Scientist: The target is bacterial large ribosomal subunit protein uL29: MYANEIREMTVEEIEQKLEEAHQELFNLRFQTSIGQLKDYSRVKVVRQDVARLKTVAREKGQKL

The starting binder is a nanobody, numbered sequentially rather than by an antibody scheme: QVQLQESGGGLVQPGGSLRLSCAASGFTGSIIYLYWVRQAPEKGLEWVSTIDASGGRGYYKDSVKGRFTVSRDNAKNTLYLQMNSLKPEDAAQYYCATEVREHGRPVMYRGQGTQVTVSS

In silico complex, binder last:
Amino acid sequence: MYANEIREMTVEEIEQKLEEAHQELFNLRFQTSIGQLKDYSRVKVVRQDVARLKTVAREKGQKL
Amino acid sequence: QVQLQESGGGLVQPGGSLRLSCAASGFTGSIIYLYWVRQAPEKGLEWVSTIDASGGRGYYKDSVKGRFTVSRDNAKNTLYLQMNSLKPEDAAQYYCATEVREHGRPVMYRGQGTQVTVSS
């Protein structure tokens, strides 16, 4: 997810995406712990999305 | 050795409140995220809430948003979950979990859990 795409979102949409991202990180980390996950790079991508979502929210005047 | 100890579970009536605690110790690395998760009988683990290591904003699954509040006391290494307006569907074994960076790698730890029962 690119920063310009996030800038078109409302703060409420950004918060919803952050909650979805945390759900996905939990699912991915659980799969990794039991040896089921084969795409460890997805964790990195989702973490980058979390960081970008937080950065854009701060640009819009919200600390998420 | 990382240890997580949950407490505060019990039996409550619908609409009641409980406050869960998770005492954390034994870390040899940096904590990244702290989680509350739950498991009802014959169901898989369900994400409930996340808070980052700074003790900042909590994030919640939709069905508990507005009823549950996650918080952290950094000085005591204790994670809390305030659960209000409890419903029968919230009954589960509740676990705290933490993602810790150890030797450059993320590792997940989970406690033994505390039972929450909501009588109908």
């Amino acid at each position: 997810m690119y920063a310009n795409e996030i800038r078109e979102m409302t703060v409420e949409e950004i918060e919803q995406k952050l909650e979805e991202a945390h759900q996905e990180l939990f699912n991915l980390r659980f799969q990794t712990s039991i040896g089921q996950l084969k795409d460890y790079s997805r964790v990195k991508v989702v973490r980058q999305d979390v960081a970008r979502l937080k950065t854009v929210a701060r640009e819009k005047g919200q600390k998420l | 050795q990382v240890q997580l100890q949950e407490s505060g579970g019990g039996l409550v009536q619908p609409g009641g409140s409980l406050r869960l605690s998770c005492a954390a110790s034994g870390f040899t690395g940096s904590i990244i995220y702290l989680y509350w998760v739950r498991q009802a009988p014959e169901k898989g683990l369900e994400w409930v809430s996340t808070i980052d290591a700074s003790g900042g904003r909590g994030y919640y699954k939709d069905s508990v948003k507005g009823r549950f509040t996650v918080s952290r006391d950094n000085a005591k290494n204790t994670l809390y979950l305030q659960m209000n307006s409890l419903k029968p569907e919230d009954a589960a074994q509740y676990y705290c979990a933490t993602e810790v960076r150890e030797h450059g790698r993320p590792v997940m730890y989970r406690g033994q859990g505390t039972q929450v029962t909501v009588s109908s």

All structures and outcomes here are computed predictions, not measurements.

The first trial is E99Q. The binder's Glu99, in CDR3, forms salt bridges with the target's Arg29 and Arg47. Is the swap worth it?

Colleague: Probably not; binding is predicted to fall. Gln99 has no reliable modelled position. Glutamine keeps roughly the shape but drops the charge, which the arginines likely favor.

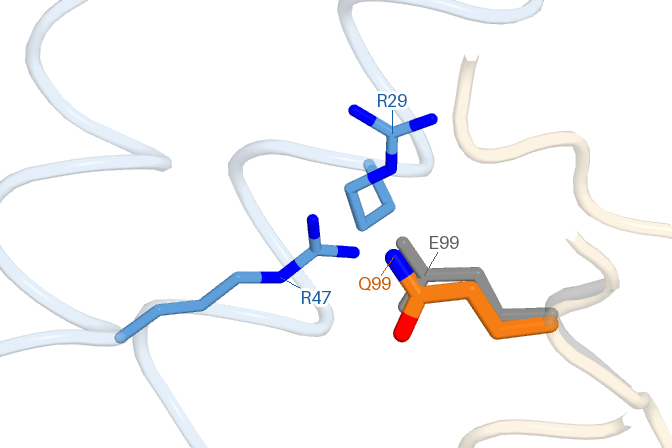
E99Q overlaid on the earlier pose, with the old side chain gray, the new one orange, and target Arg29 and Arg47 blue. Each close-up shows one of several predicted models, with close polar atoms joined by dashes; the text follows the consensus of the predictions, so the two can differ.

Scientist: With E99Y, a tyrosine replaces that same arginine-bridging glutamate. Does the binder become less sticky?

Colleague: Yes, it is predicted to be less sticky. The ring's placement is uncertain, but an aromatic surface seems no substitute for negative charge here.

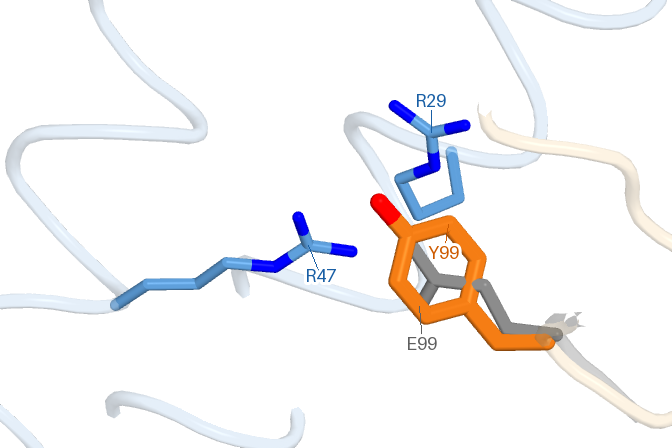
E99Y overlaid on the earlier pose, with target Arg29 and Arg47.

Scientist: Met108, in CDR3, rests against the target's Arg29. Is binding preserved with M108W?

Colleague: Yes, essentially preserved in the prediction. Trp108 touches target Phe26 as well as Arg29, but the larger surface apparently brings no net benefit.

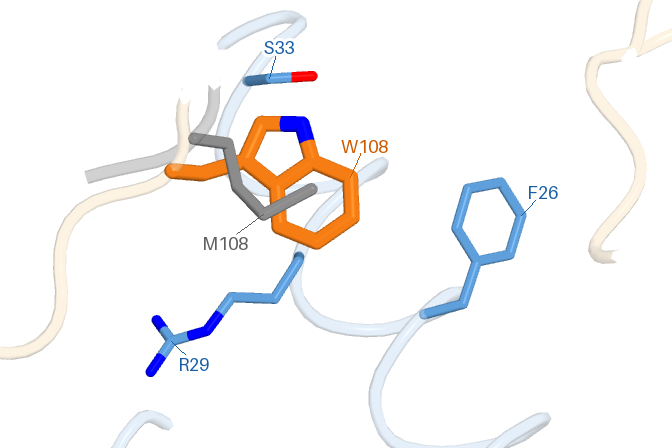
M108W with target Phe26, Arg29 and Ser33.

Scientist: In CDR1, Tyr33 lies against the target's His22 and Leu25, and Tyr35 against its Phe26. Is Y33M+Y35K worth making?

Colleague: Probably not; weaker binding is predicted. Neither new residue can be placed with confidence. A charged lysine may suit the hydrophobic Phe26 poorly, but this trial cannot separate the swaps.

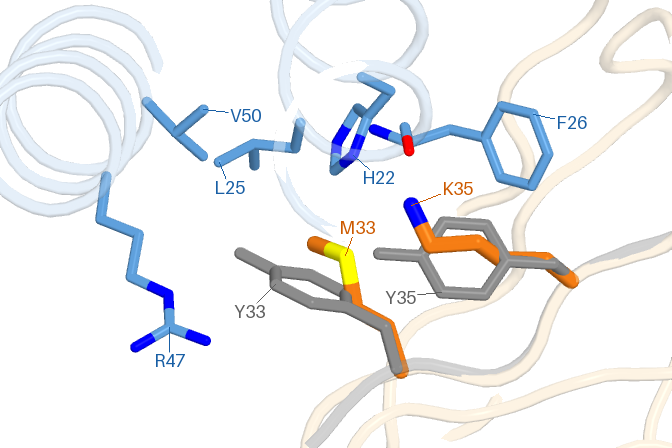
Y33M+Y35K overlaid on the earlier pose, with target His22, Leu25 and Phe26.

Scientist: Arg57, in CDR2, forms a salt bridge with the target's Glu15 and touches its Leu64. Does R57G make the binder less sticky?

Colleague: No, it is predicted to be about equally sticky. Gly57's contacts are uncertain, but tolerating the loss of the whole side chain suggests that the arginine contributes little overall.

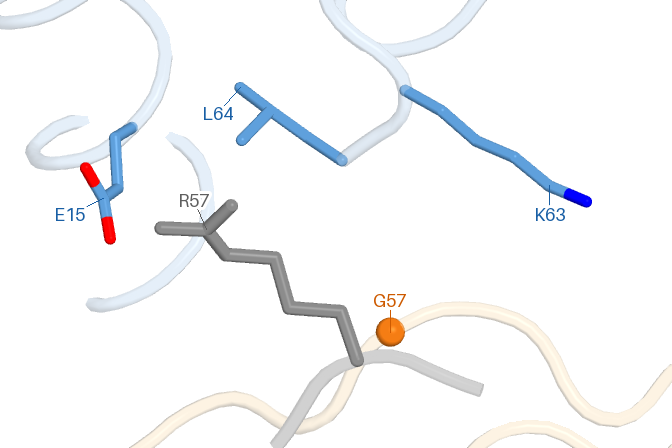
R57G with target Glu15, Lys63 and Leu64.

Scientist: Y35V shrinks the CDR1 tyrosine that meets the target's Phe26. Is binding preserved?

Colleague: No, predicted binding is reduced. No dependable pose emerges for Val35. It is hydrophobic, but probably too short to replace the ring against Phe26.

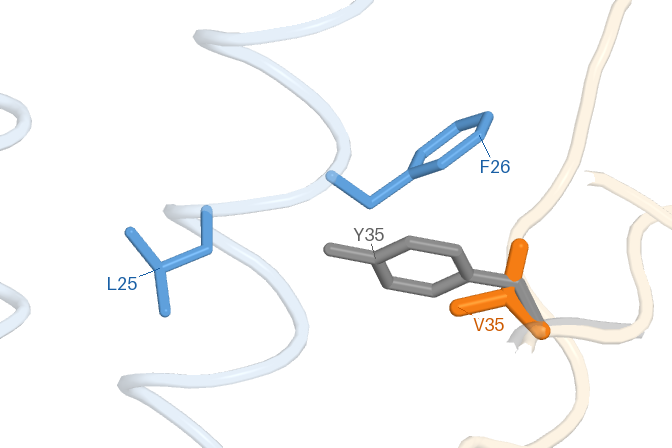
Y35V overlaid on the earlier pose, with target Leu25 and Phe26.

Scientist: D52Y+R57F changes CDR2, where Asp52 pairs with the target's Lys54, and Arg57 meets its Glu15 and Leu64. Worth it?

Colleague: Not for binding; no change is expected. Tyr52 lies against target His22 and Lys54, and Phe57 against Glu15 and Leu64. The aromatic packing may offset the lost salt bridges.

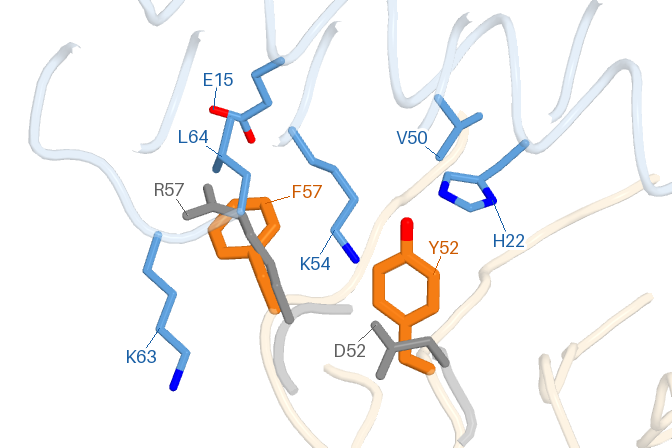
D52Y+R57F with target Glu15, His22, Lys54 and Leu64.

Scientist: Thr50, in CDR2, touches the target's His22. With T50S, is the binder less sticky?

Colleague: Yes, less sticky by prediction. Where Ser50 sits is unclear. Serine keeps the hydroxyl but lacks the methyl group, which may help the fit against His22.

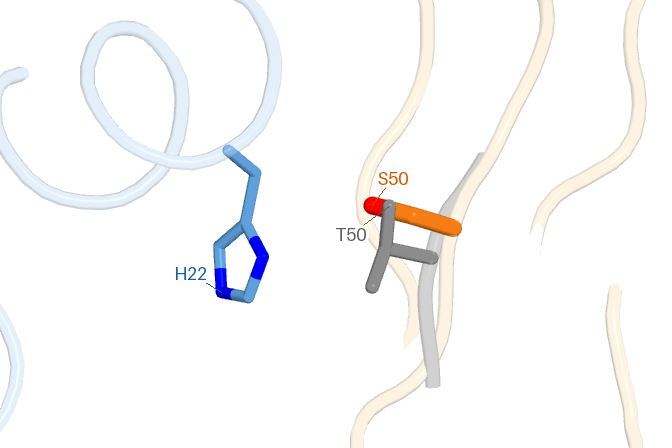
T50S with target His22.

Scientist: Arg101, in CDR3, sits near another positive charge, the target's Arg47. Does R101Y preserve binding?

Colleague: Yes, predicted binding is essentially preserved. Tyr101 makes no lasting target contact, while the backbone of framework Tyr60 gains a hydrogen bond to target Glu19. The repulsion was probably minor.

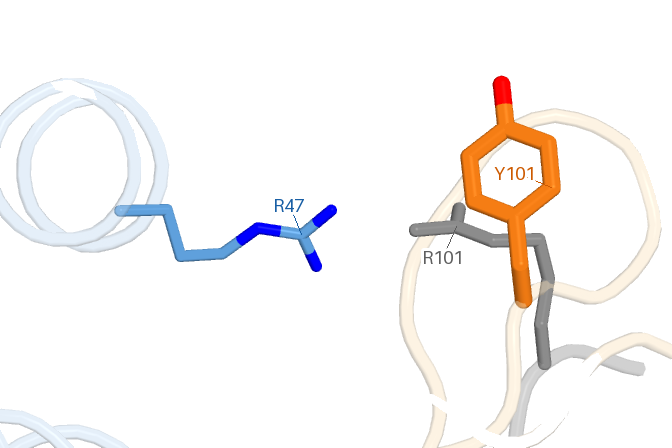
R101Y with target Arg47.

Scientist: What about Y33L, at the CDR1 tyrosine touching the target's His22 and Leu25? Is it worthwhile?

Colleague: Not for binding, which is expected to stay level. Leu33's contacts are unresolved, though the result suggests the ring is dispensable. The starting design remains our template, the best so far.

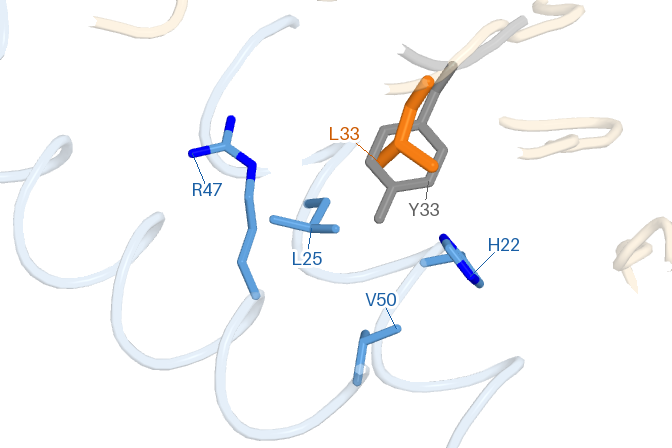
Y33L with target His22 and Leu25.

Scientist: E99D shortens the CDR3 glutamate that bridges the target's Arg29 and Arg47. Does the binder become less sticky?

Colleague: No, it is predicted to become far stickier, and this is now the template. Asp99 keeps the packing and salt bridge with Arg29 but not the bridge to Arg47, and binder Tyr60 gains a backbone hydrogen bond to target Glu19. A shorter acid may let the binder sit better, though the contacts don't explain so large a gain.

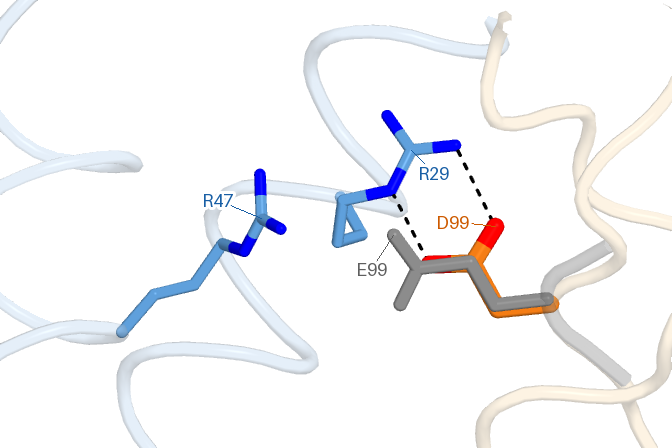
E99D with target Arg29 and Arg47.

Scientist: In this template, Met108 touches the target's Phe26, Arg29 and Phe30. Is binding preserved with M108W here?

Colleague: No, it is predicted to drop. Trp108 keeps Phe26 and Arg29 but misses Phe30. Elsewhere in the binder, Tyr35 loses Phe26 and Pro106 loses its backbone hydrogen bond to Arg29, although Asp99 gains a salt bridge to target Arg47. The bulky ring, tolerated earlier, may disturb this template's fit.

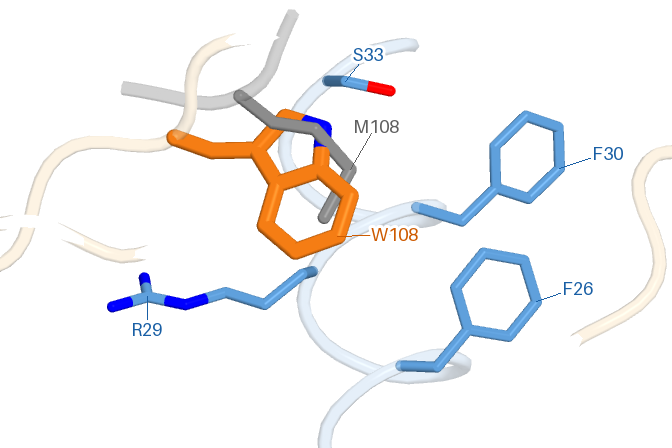
M108W with target Phe26, Arg29 and Phe30.

Scientist: Tyr59, in CDR2, lies across Leu18, Glu19 and His22 on a target helix. Is Y59F worth it?

Colleague: Probably not; binding is predicted to fall sharply, and Phe59 cannot be reliably placed. Only the hydroxyl is removed, so its hydrogen bonding may matter. Tyr59 bonds to the backbone of target Leu64 in the starting design, but not in this template, so that explanation is tentative.

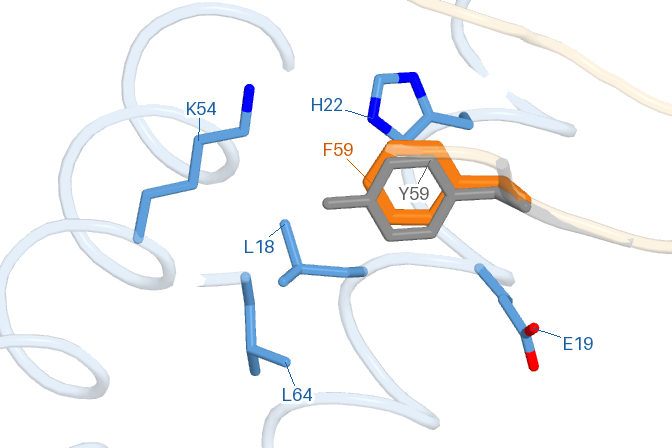
Y59F overlaid on the earlier pose, with target Leu18, Glu19 and His22.

Scientist: In CDR2, Gly55 has no stable target contact, while Arg57 meets the target's Glu15 and Leu64. Does G55T+R57H make the binder less sticky?

Colleague: No, it is predicted to be stickier, and both swaps join the template. Thr55 touches target Lys63 and Leu64, while His57 hydrogen-bonds to Glu15 and stays against Leu64. Binder Ser54 gains a hydrogen bond to target Lys54, though Met108 leaves target Phe30. Covering the target's tail may help, but neither swap can take sole credit.

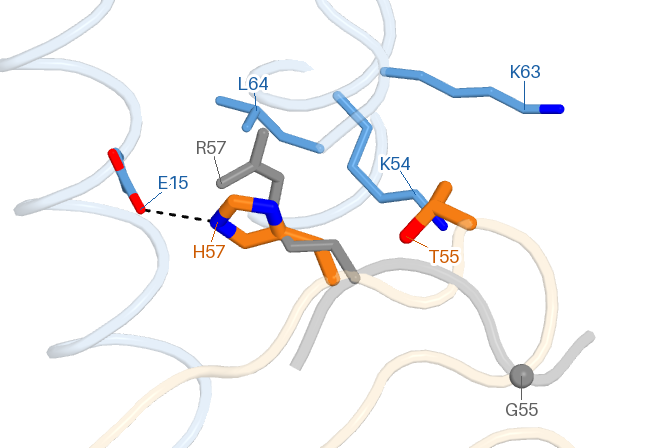
G55T+R57H with target Glu15, Lys54, Lys63 and Leu64.

Scientist: The binder's Tyr59 now hydrogen-bonds to the backbone of target Leu64, besides touching Leu18, Glu19 and His22. Is binding preserved with Y59G?

Colleague: No, predicted binding is greatly reduced. Gly59 has no trustworthy pose. Losing both ring and hydroxyl probably removes an anchor and may loosen the backbone.

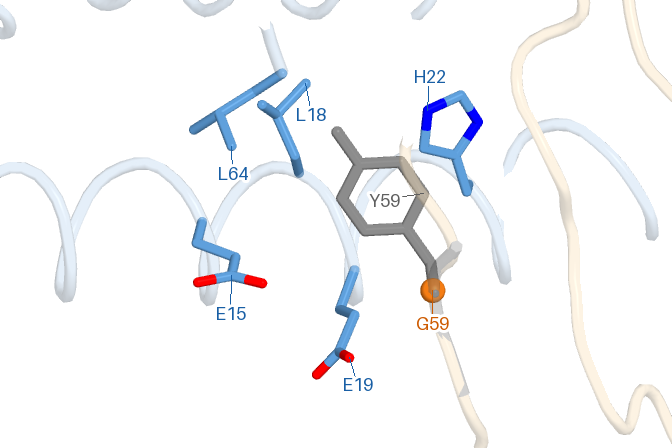
Y59G overlaid on the earlier pose, with target Leu18, Glu19, His22 and Leu64.

Scientist: Pro106, in CDR3, rests on the target's Arg29 and hydrogen-bonds to it through the backbone. Is P106D worth making?

Colleague: Probably, yes. A gain in binding is predicted, and the swap enters the template. Asp106 keeps the backbone bond and adds a salt bridge to target Arg47, while binder Met108 regains target Phe30. The likely benefit is that each arginine now has its own acidic partner.

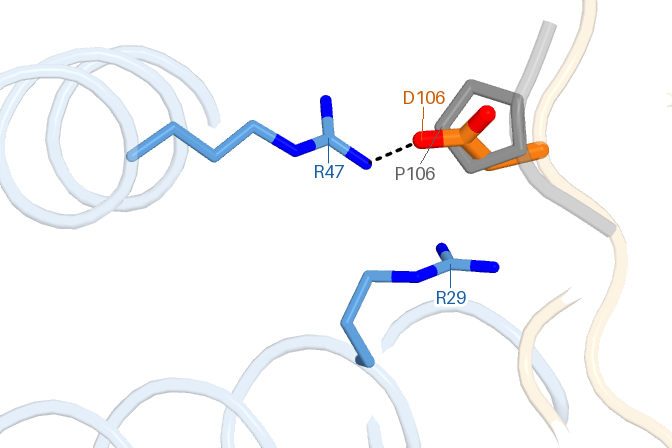
P106D with target Arg29 and Arg47.

Scientist: T55S trims the CDR2 threonine touching the target's Lys63 and Leu64. Is the binder less sticky?

Colleague: No, about equally sticky in the prediction, so the template keeps Thr55. Ser55 touches the same residues, suggesting the methyl group matters little. Framework Lys65 gains a hydrogen bond to target Gln16, while binder Tyr59 loses its bond to Leu64.

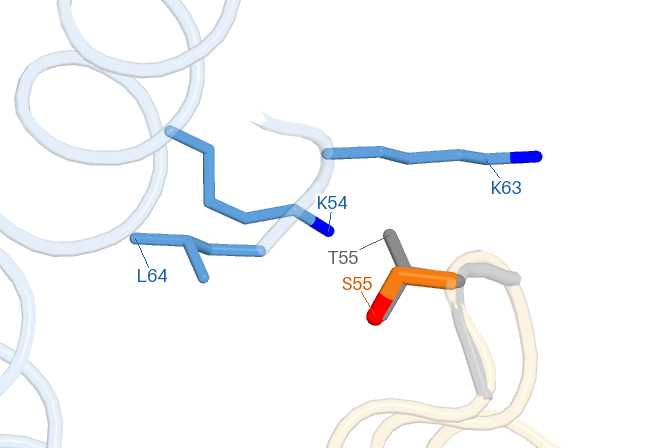
T55S with target Lys54, Lys63 and Leu64.

Scientist: The binder's Asp99 lies against the target's Arg29 in a salt bridge. Does D99N preserve binding?

Colleague: No, a large loss is predicted. Asn99's position is uncertain. Asparagine is nearly the same size but neutral, so, as with E99Q, the missing charge is the likely cause.

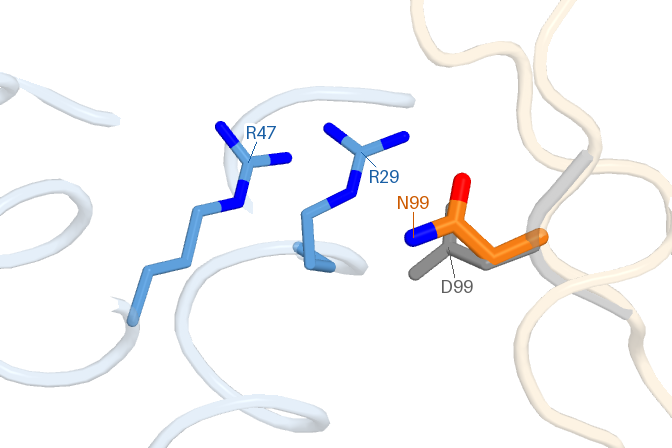
D99N overlaid on the earlier pose, with target Arg29 and Arg47.

Scientist: His57, in CDR2, hydrogen-bonds to the target's Glu15 and touches its Leu64. Is H57R, restoring the original residue, worth it?

Colleague: Probably not; binding is predicted to weaken. Arg57 forms a salt bridge with Glu15 and still touches Leu64, but binder Tyr59 loses its hydrogen bond to the Leu64 backbone. T55S lost that bond without penalty, so it is unlikely to be the whole reason. The more compact histidine may simply fit this template better.

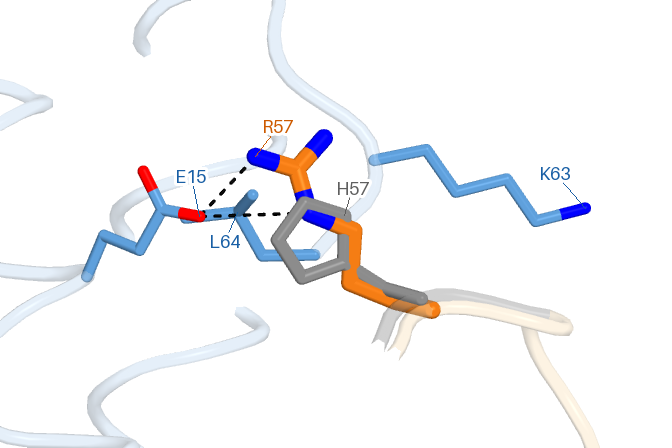
H57R with target Glu15, Lys63 and Leu64.

Scientist: Which design is best overall?

Colleague: The one carrying G55T+R57H+E99D+P106D. It has a confidently modelled interface and is predicted to bind far better than the start: QVQLQESGGGLVQPGGSLRLSCAASGFTGSIIYLYWVRQAPEKGLEWVSTIDASTGHGYYKDSVKGRFTVSRDNAKNTLYLQMNSLKPEDAAQYYCATDVREHGRDVMYRGQGTQVTVSS

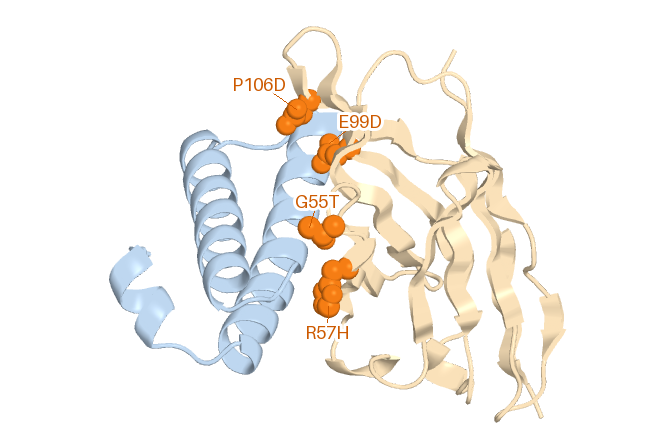
The final complex, with the target pale blue, the binder pale orange, and side chains that differ from the start as orange spheres.

Scientist: So what does this target want from a binder?

Colleague: The predictions favor short acidic side chains in CDR3, with Asp99 facing the target's Arg29 and Asp106 facing its Arg47. Along the target's helix, they favor binder Tyr59, hydroxyl included, across Leu18, Glu19 and His22, with Thr50 against His22. The target's Phe26 is best met by the binder's aromatic Tyr35 and flexible Met108. Framework Val37, Leu45 and Trp47 also surround it, though no trial varies them.

Near the target's tail, the predictions favor histidine at binder position 57, alongside threonine or serine at 55. Binder positions 33 and 101 look more forgiving, accepting leucine and tyrosine respectively in the starting design.

They argue against a neutral residue at 99, trimming the side chains at 35, 50 or 59, and tryptophan at 108 once Asp99 is present. They also caution against choosing a residue for a salt bridge alone, since Glu99 and Arg57 each offer one that their preferred replacements give up.